Target, a bacterial acyl carrier protein: MSEDIGVADRVVALLTQRLGILPEMVKPTAELAEDLGVDSVDAVEFTLGLEREFNVALPDQVIADVRTVQDVIDLVRERTRALSEAGRG

Starting binder, a nanobody: QVKLEESGGGLVQAGGSLRLSCAASGRLSSIVAYGWFRQTPGKERELVAAIRVRGGSTHYADSVKGRFTISRDNAKSTVYLQMNSLKPEDTAVYYCAAHDREIGSYYWGPGTQVTVSS

Modelled complex:
Amino acid sequence: MSEDIGVADRVVALLTQRLGILPEMVKPTAELAEDLGVDSVDAVEFTLGLEREFNVALPDQVIADVRTVQDVIDLVRERTRALSEAGRG
Amino acid sequence: QVKLEESGGGLVQAGGSLRLSCAASGRLSSIVAYGWFRQTPGKERELVAAIRVRGGSTHYADSVKGRFTISRDNAKSTVYLQMNSLKPEDTAVYYCAAHDREIGSYYWGPGTQVTVSS
């Protein structure tokens, strides 16, 4: 399956379509708060969007160290792989 | 179904100022952000400035920070780019763009030429 390939595109789509951040702003190194302007309301909406889009849980402790777009992509990949591996086992 | 029309471009000397306007019309309810892009011949279009419809937060390319200001008049459905301290490197065709969340893509204006002479 192409889950890893599609994760980045789907994260970008949530930022651009739900939060109104232009695609050109969404670089892997962009900081959500300082570069993209994600505030606390946006963060709640974004987190809920990620949880629904990827069928994962993202509690506060899990997201505490997330700062950049790449951090989000890496986190989602990690959580979706853990679910896939648990389902096999 | 969205139409964008830029105005305010022209010739200006280095150090001068211009204000670009972008009038947006049509079905705007799904537009989530507006941007100004620029393009020189032989190069890709680059984002200059963006403003979000929700909350009005702004973003600028490093090359224009402190010199350019994007703003929006909701009542007139108009987006502005105030360009101060212009440099010859700012010479380009400037395009207004509107990002539509339903189609996941941009509507574009036809562009306006800005020429900064030294």

The site centered on target residues Thr16 to Met25, where a short loop carrying Gly20 and Leu22 runs between helical segments, and extended to an acidic patch around Asp42. The binder approached it with all three CDRs and framework residues Phe37 and Leu47. Numbering is sequential along each chain, not an antibody scheme. Every structure and binding outcome here was computed, and nothing was measured.

## Variant 1

The p.Val32Ile + p.Arg101Lys variant was predicted to bind less tightly than the running best, at this point the starting design. Binder Val32 in CDR1 had rested against target Gly20, and Arg101 in CDR3 against target Gln17. Both changes were conservative, yet the variant could not be placed reliably, so the cause stayed unclear.

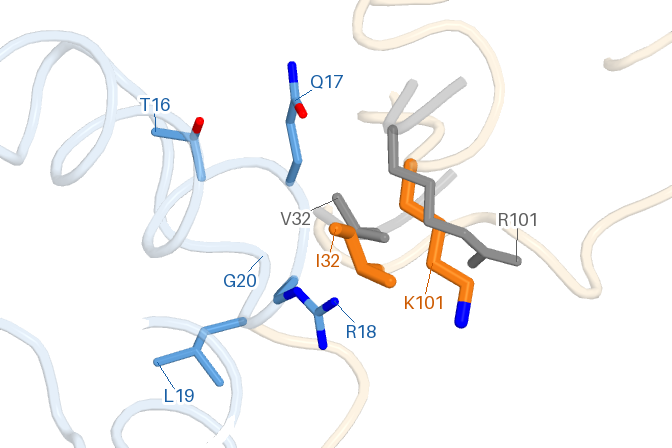
The p.Val32Ile + p.Arg101Lys changes near target Thr16 to Gly20, with old side chains gray, new ones orange and target residues blue. The close-ups each come from a single predicted structure, whose polar contacts are dashed; the discussion ignores those that don't recur across predictions.

## Variant 2

In the model, p.Arg52Ser + p.Gly104Gln loosened the binder's hold. Arg52 in CDR2 had hydrogen-bonded to the target backbone at Leu19 and Gly37, lain against Gly20 and formed a salt bridge with Asp42, whereas binder Gly104 only grazed target Gln17. No dependable complex emerged. Serine lacks arginine's reach and charge, making it the likelier culprit.

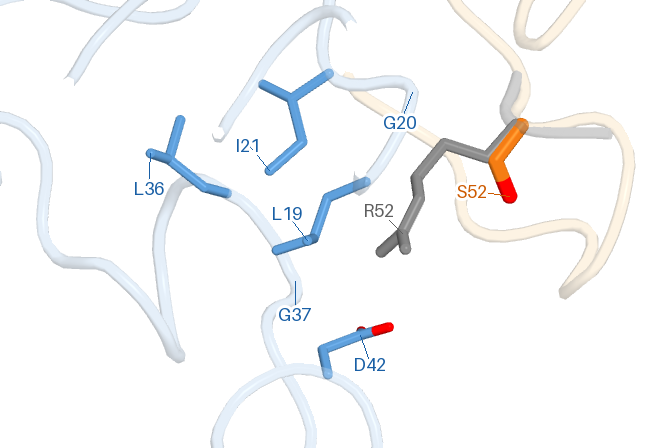
The p.Arg52Ser change near target Leu19, Gly37 and Asp42, with the variant laid onto the earlier design's pose.

## Variant 3

Next came p.Gly35Ser + p.Gly104Leu, and the predicted outcome was a decline. Binder Gly35 in CDR1 had just brushed target Leu22, as Gly104 in CDR3 had brushed Gln17. Giving a glycine a side chain takes up room and restricts the backbone, but with the binding mode uncertain, neither effect could be confirmed.

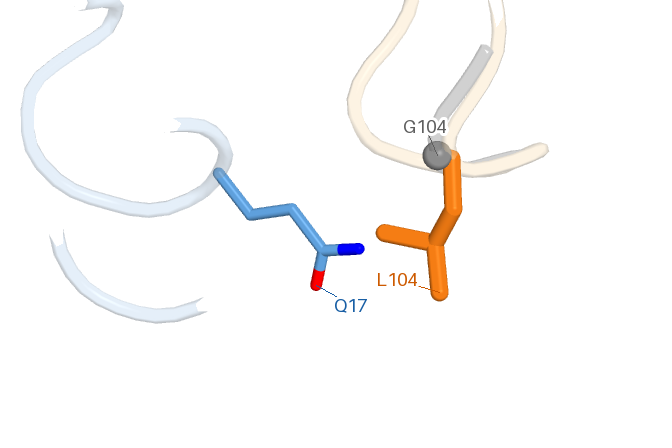
The p.Gly104Leu change beside target Gln17, with the variant laid onto the earlier design's pose.

## Variant 4

Relative to the running best, p.Tyr34Arg + p.Arg101Thr was predicted to be detrimental. Binder Tyr34 in CDR1 had made only glancing contact with target Leu22, and Arg101 had leaned on Gln17. Threonine may have been too short for that contact, or arginine a poor structural substitute for the ring. No trustworthy pose was available to decide.

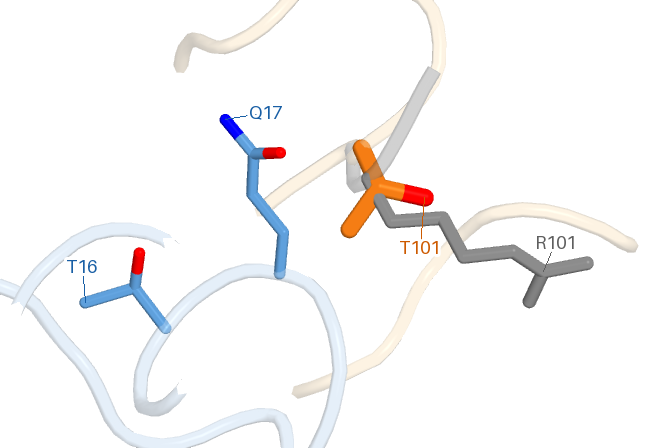
The p.Arg101Thr change near target Thr16 and Gln17.

## Variant 5

With p.Tyr34Ile + p.Tyr106Lys, the modelled interaction was undermined. Binder Tyr106 in CDR3 had covered target Leu22, Pro23 and Glu24 and hydrogen-bonded to Glu24. Lysine could in principle pair with that glutamate, but it offers no flat ring for the nonpolar neighbors. The placement was uncertain, and the loss of Tyr34 may also have contributed.

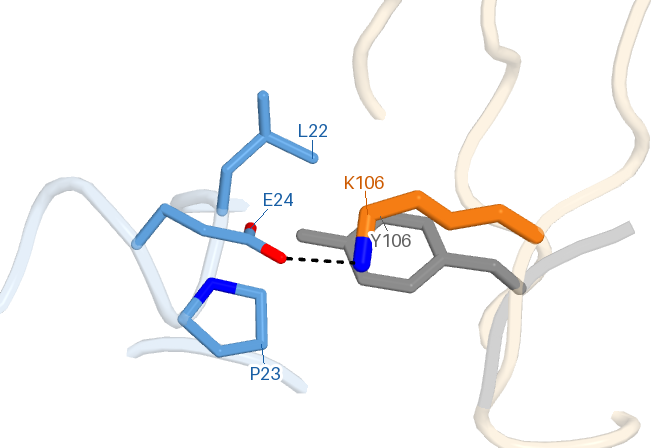
The p.Tyr106Lys change beside target Leu22, Pro23 and Glu24.

## Variant 6

The predicted effect of p.Gly35Tyr + p.Gly104Ala was detrimental. The glycines had lain at the fringes of target Leu22 and Gln17, respectively, and their replacement left no convincing complex. Alanine adds little bulk, so crowding by tyrosine near Leu22 seemed the more plausible explanation.

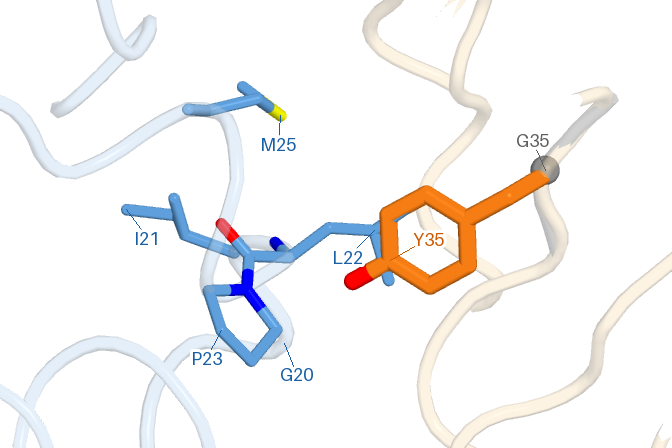
The p.Gly35Tyr change near target Gly20 to Pro23 and Met25, with the variant laid onto the earlier design's pose.

## Variant 7

The p.Gly35Arg + p.Tyr106Trp variant was expected to bind less tightly than the running best. Arginine brought length and charge close to hydrophobic target Leu22. Tryptophan kept binder position 106 aromatic but lacked the hydroxyl suited to target Glu24. Either could explain why the variant found no reliable position.

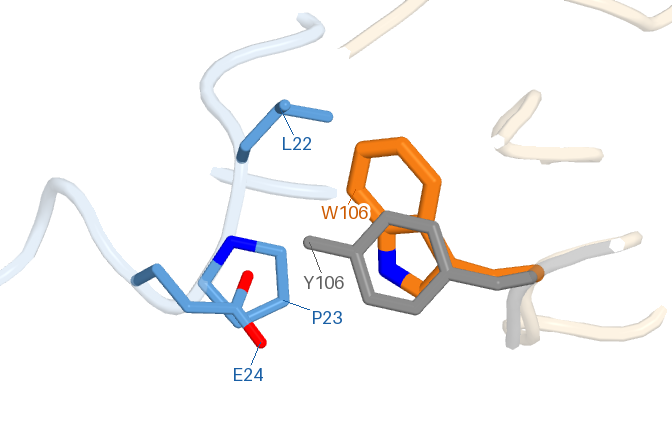
The p.Tyr106Trp change beside target Leu22, Pro23 and Glu24, with the variant laid onto the earlier design's pose.

## Variant 8

In the model, p.Ser29Asp + p.His99Trp tightened the binder's hold. Binder His99 in CDR3 had sat against target Thr16, Leu22 and Pro23. Trp99 kept those contacts and added a hydrogen bond to the Thr16 backbone. An indole suits such a spot, combining a broad nonpolar face with an NH donor.

Position 29 in CDR1 had no lasting target contact before or after, so tryptophan was the probable, though not isolated, source of the gain. It came despite the loss of a salt bridge between binder Arg54 and target Glu45. Both changes were carried forward.

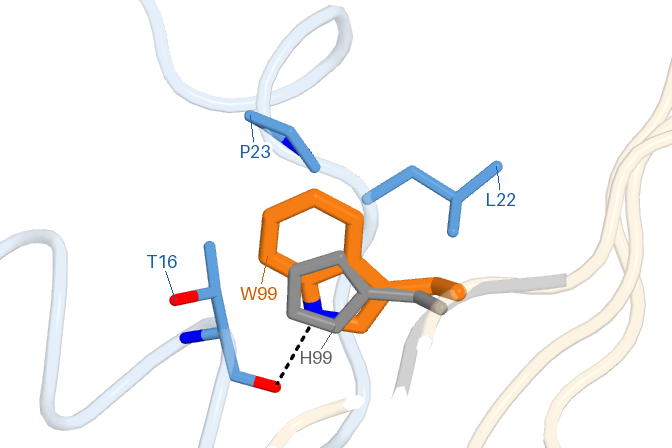
The p.His99Trp change against target Thr16, Leu22 and Pro23.

## Variant 9

The binder then received p.Ala33Val + p.Trp99His, and predicted binding declined. Binder Ala33 in CDR1 had touched target Leu22, but Val33 met Gly20 instead. The restored histidine left Leu22 and Pro23 for Gln17 and Gly20, hydrogen-bonding to the backbone of Thr16 and Gln17.

Elsewhere, binder Val32, Phe37 and Ala50 lost contact with target Gly20, Glu24 and Leu22, respectively. New contacts from binder Arg52, Arg54 and Tyr106 apparently did not compensate. Since His99 had reached Leu22 in the starting design, the bulkier valine may have driven this shift.

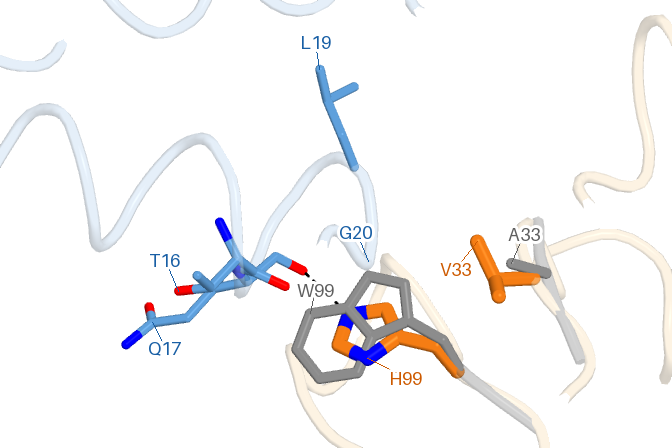
The p.Ala33Val + p.Trp99His changes near target Thr16, Gln17, Leu19 and Gly20, with the old binder laid onto the new pose.

## Variant 10

Relative to the running best, p.Gly55Ser + p.Gly104Asn was predicted to be strongly beneficial. Neither glycine had held a steady target contact in that design. Binder Asn104 now settled against target Gln17, Ser55 in CDR2 grazed Asp39, and neighboring Arg54 gained contact with Val41.

A small amide is a natural partner for glutamine, and both asparagine and serine tolerate turns well. The changes may also have steadied their loops, although their contributions could not be separated. Both were carried forward.

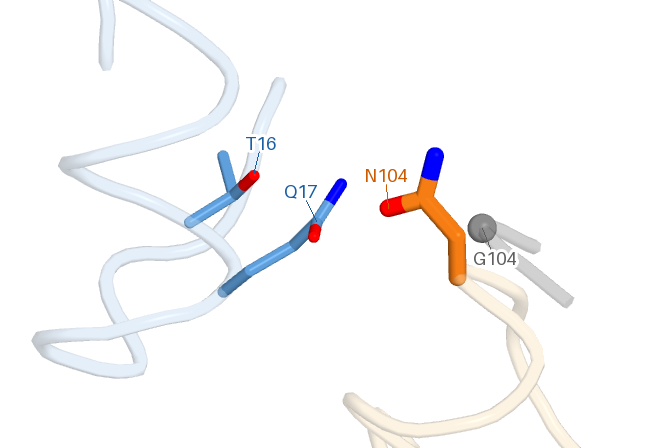
The p.Gly104Asn change near target Thr16 and Gln17.

## Variant 11

With p.Gly35Ser + p.Arg52Tyr, the modelled interaction was severely undermined, and no credible pose remained. Binder Arg52 had lain along target Leu19 and Ile21 while bonding to the Leu19 and Gly37 backbone and to Asp42. Tyrosine has bulk but neither the charge nor the spread of donors for that job. Serine at 35, near target Leu22, may have added to the loss.

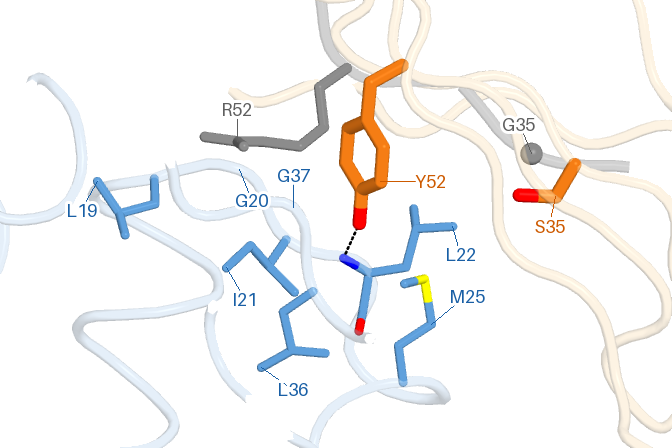
The p.Gly35Ser + p.Arg52Tyr changes near target Leu19 to Leu22, Met25 and Gly37.

## Variant 12

The predicted effect of p.Tyr34Trp + p.Tyr106Phe was strongly detrimental. Binder Trp34 only skimmed target Leu22, as tyrosine had. Phe106 covered Leu22, Pro23 and Glu24 but, lacking a hydroxyl, lost the hydrogen bond to Glu24.

Binder Arg54 also lost its salt bridge with target Asp39 and its contact with Val41, while Asn104 traded packing for a hydrogen bond to Gln17. The missing hydroxyl probably mattered, but the distant losses suggested a wider disturbance that either change could have caused.

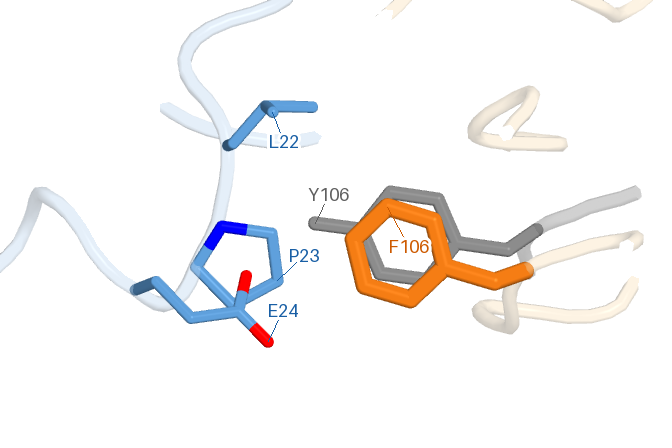
The p.Tyr106Phe change beside target Leu22, Pro23 and Glu24.

## Variant 13

The p.Tyr34Arg + p.Arg54Ala variant was predicted to bind far less tightly than the running best. Binder Arg54 in CDR2 had formed salt bridges with target Asp39 and Asp42 and rested on Val41. Alanine kept none of this, and Arg34 lost tyrosine's faint contact with Leu22. Removing a long, positive side chain from the acidic patch was the clearest explanation, though position 34 may have shared the blame.

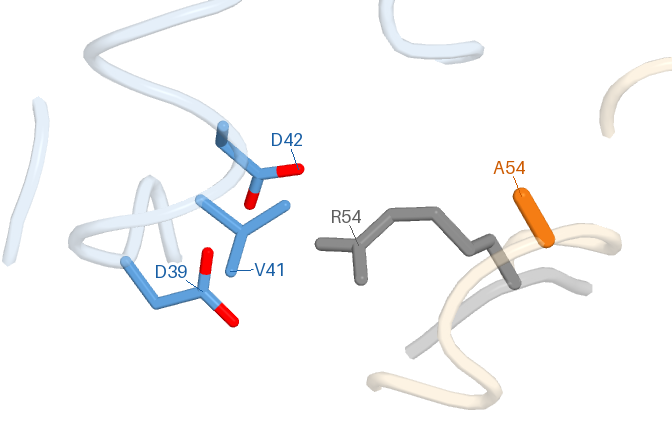
The p.Arg54Ala change near target Asp39, Val41 and Asp42.

## Variant 14

In the model, p.Asn104Gln + p.Tyr106Phe left the binder's hold much looser. Glutamine lengthened the side chain that had fitted against target Gln17, and phenylalanine again removed the hydroxyl that served Glu24. The complex could not be modelled with confidence. Both variants carrying Phe106 had now fared badly, which pointed toward the hydroxyl without isolating it.

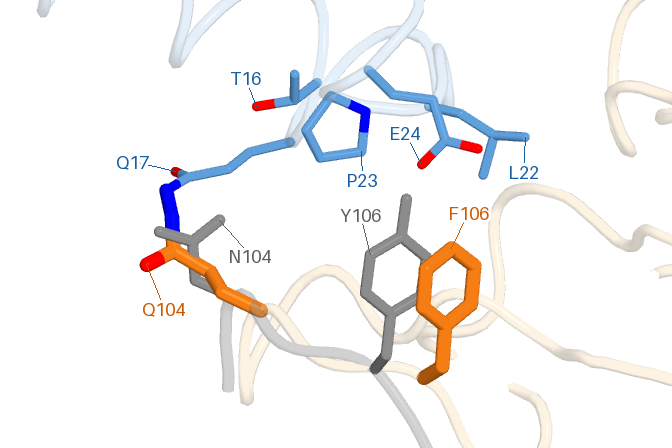
The p.Asn104Gln + p.Tyr106Phe changes near target Thr16, Gln17 and Leu22 to Glu24.

## Variant 15

Next came p.Val32Leu + p.Glu102Asp, and the predicted outcome was an improvement. Binder Leu32 lay against target Gly20, as valine had, and position 102 in CDR3 still made no steady contact. Nearby, Asn104 gained a hydrogen bond to target Gln17 while Arg101 let go of that residue.

Leucine may cover the exposed backbone at Gly20 better than a β-branched side chain, or the shorter aspartate may have adjusted CDR3. The contacts did not settle which. Both changes were carried forward.

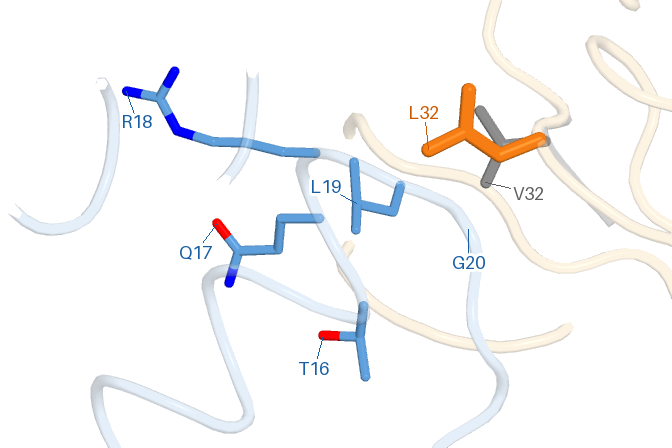
The p.Val32Leu change near target Thr16 to Gly20.

## Variant 16

Relative to the running best, p.Gly35Phe + p.Arg52Gly was predicted to be highly detrimental. Glycine removed the side chain that had spanned target Leu19 to Ile21 and bonded to the backbone and Asp42. Phenylalanine added a ring near target Leu22, where there may have been little room. No reliable arrangement was found, and both changes were plausible causes.

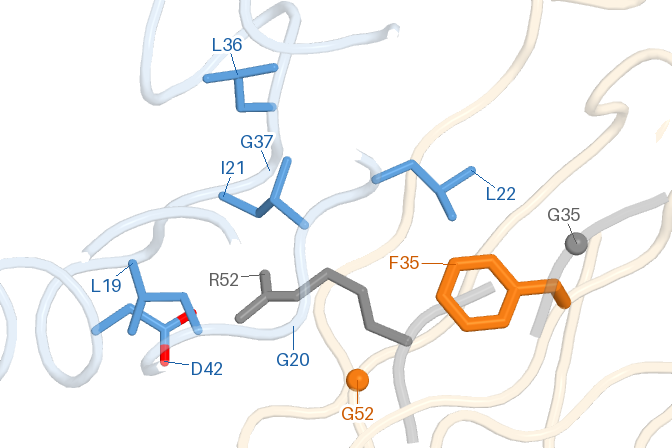
The p.Gly35Phe + p.Arg52Gly changes near target Leu19 to Leu22, Gly37 and Asp42.

## Variant 17

With p.Arg52Phe + p.His59Arg, the modelled interaction was badly undermined, and the pose became uncertain. Phenylalanine could supply neither the hydrogen bonds nor the salt bridge of binder Arg52. His59 in CDR2 had rested on target Met25, a nonpolar partner with no charge to offer arginine. An arginine elsewhere in CDR2 apparently could not stand in for the one at 52.

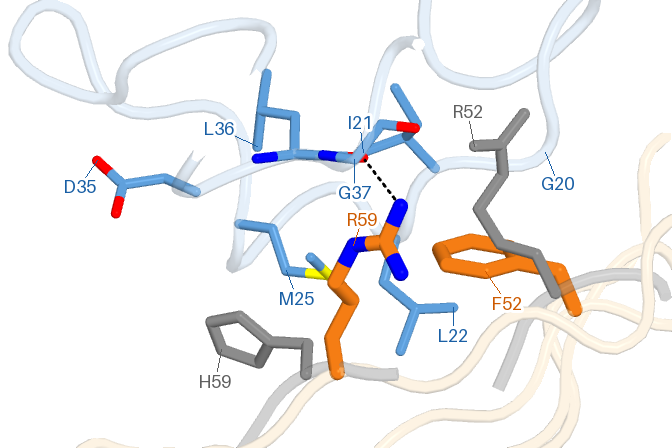
The p.Arg52Phe + p.His59Arg changes near target Gly20 to Leu22, Met25 and Asp35 to Gly37.

## What the target favors

The overall best was variant 15, carrying p.Ser29Asp + p.Val32Leu + p.Gly55Ser + p.His99Trp + p.Glu102Asp + p.Gly104Asn. It had a confidently modelled interface and was predicted to bind far better than the starting design.

Final binder: QVKLEESGGGLVQAGGSLRLSCAASGRLDSILAYGWFRQTPGKERELVAAIRVRSGSTHYADSVKGRFTISRDNAKSTVYLQMNSLKPEDTAVYYCAAWDRDINSYYWGPGTQVTVSS

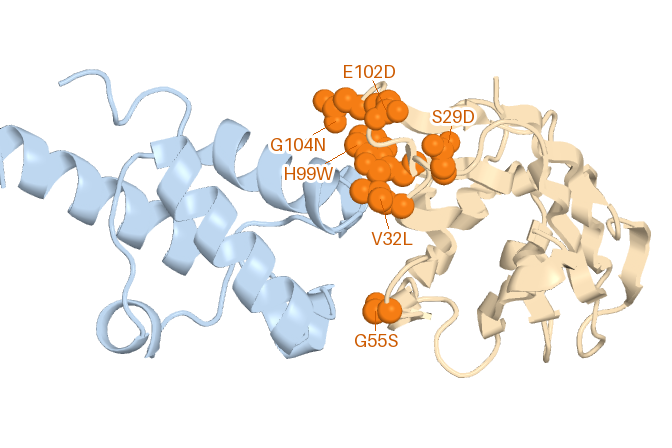
The whole final complex, with the target pale blue, the binder pale orange and side chains that differ from the start as orange spheres.

The predictions favored a nonpolar, largely aromatic surround for target Leu22, supplied by binder Leu47, Ala50, Trp99 and Tyr106. At its edges, binder Leu32 covered target Gly20, Phe37 met Glu24 and His59 met Met25. Polar anchors accompanied this packing: Trp99 to the target's Thr16 backbone, the Tyr106 hydroxyl to Glu24, and the short amide of Asn104 to Gln17.

They also favored long, positive side chains facing the acidic patch. Binder Arg52 tied the target backbone at Leu19 and Gly37 to Asp42, and Arg54 engaged Asp39, Val41 and Asp42.

The predictions disfavored every variant that replaced binder Arg52, Arg54, Tyr34 or Tyr106, or enlarged Ala33 or Gly35. Because changes always came in pairs, these are patterns and not single-residue proofs. They suggest keeping both arginines and both tyrosines, and avoiding extra bulk at positions 33 and 35 beside target Leu22.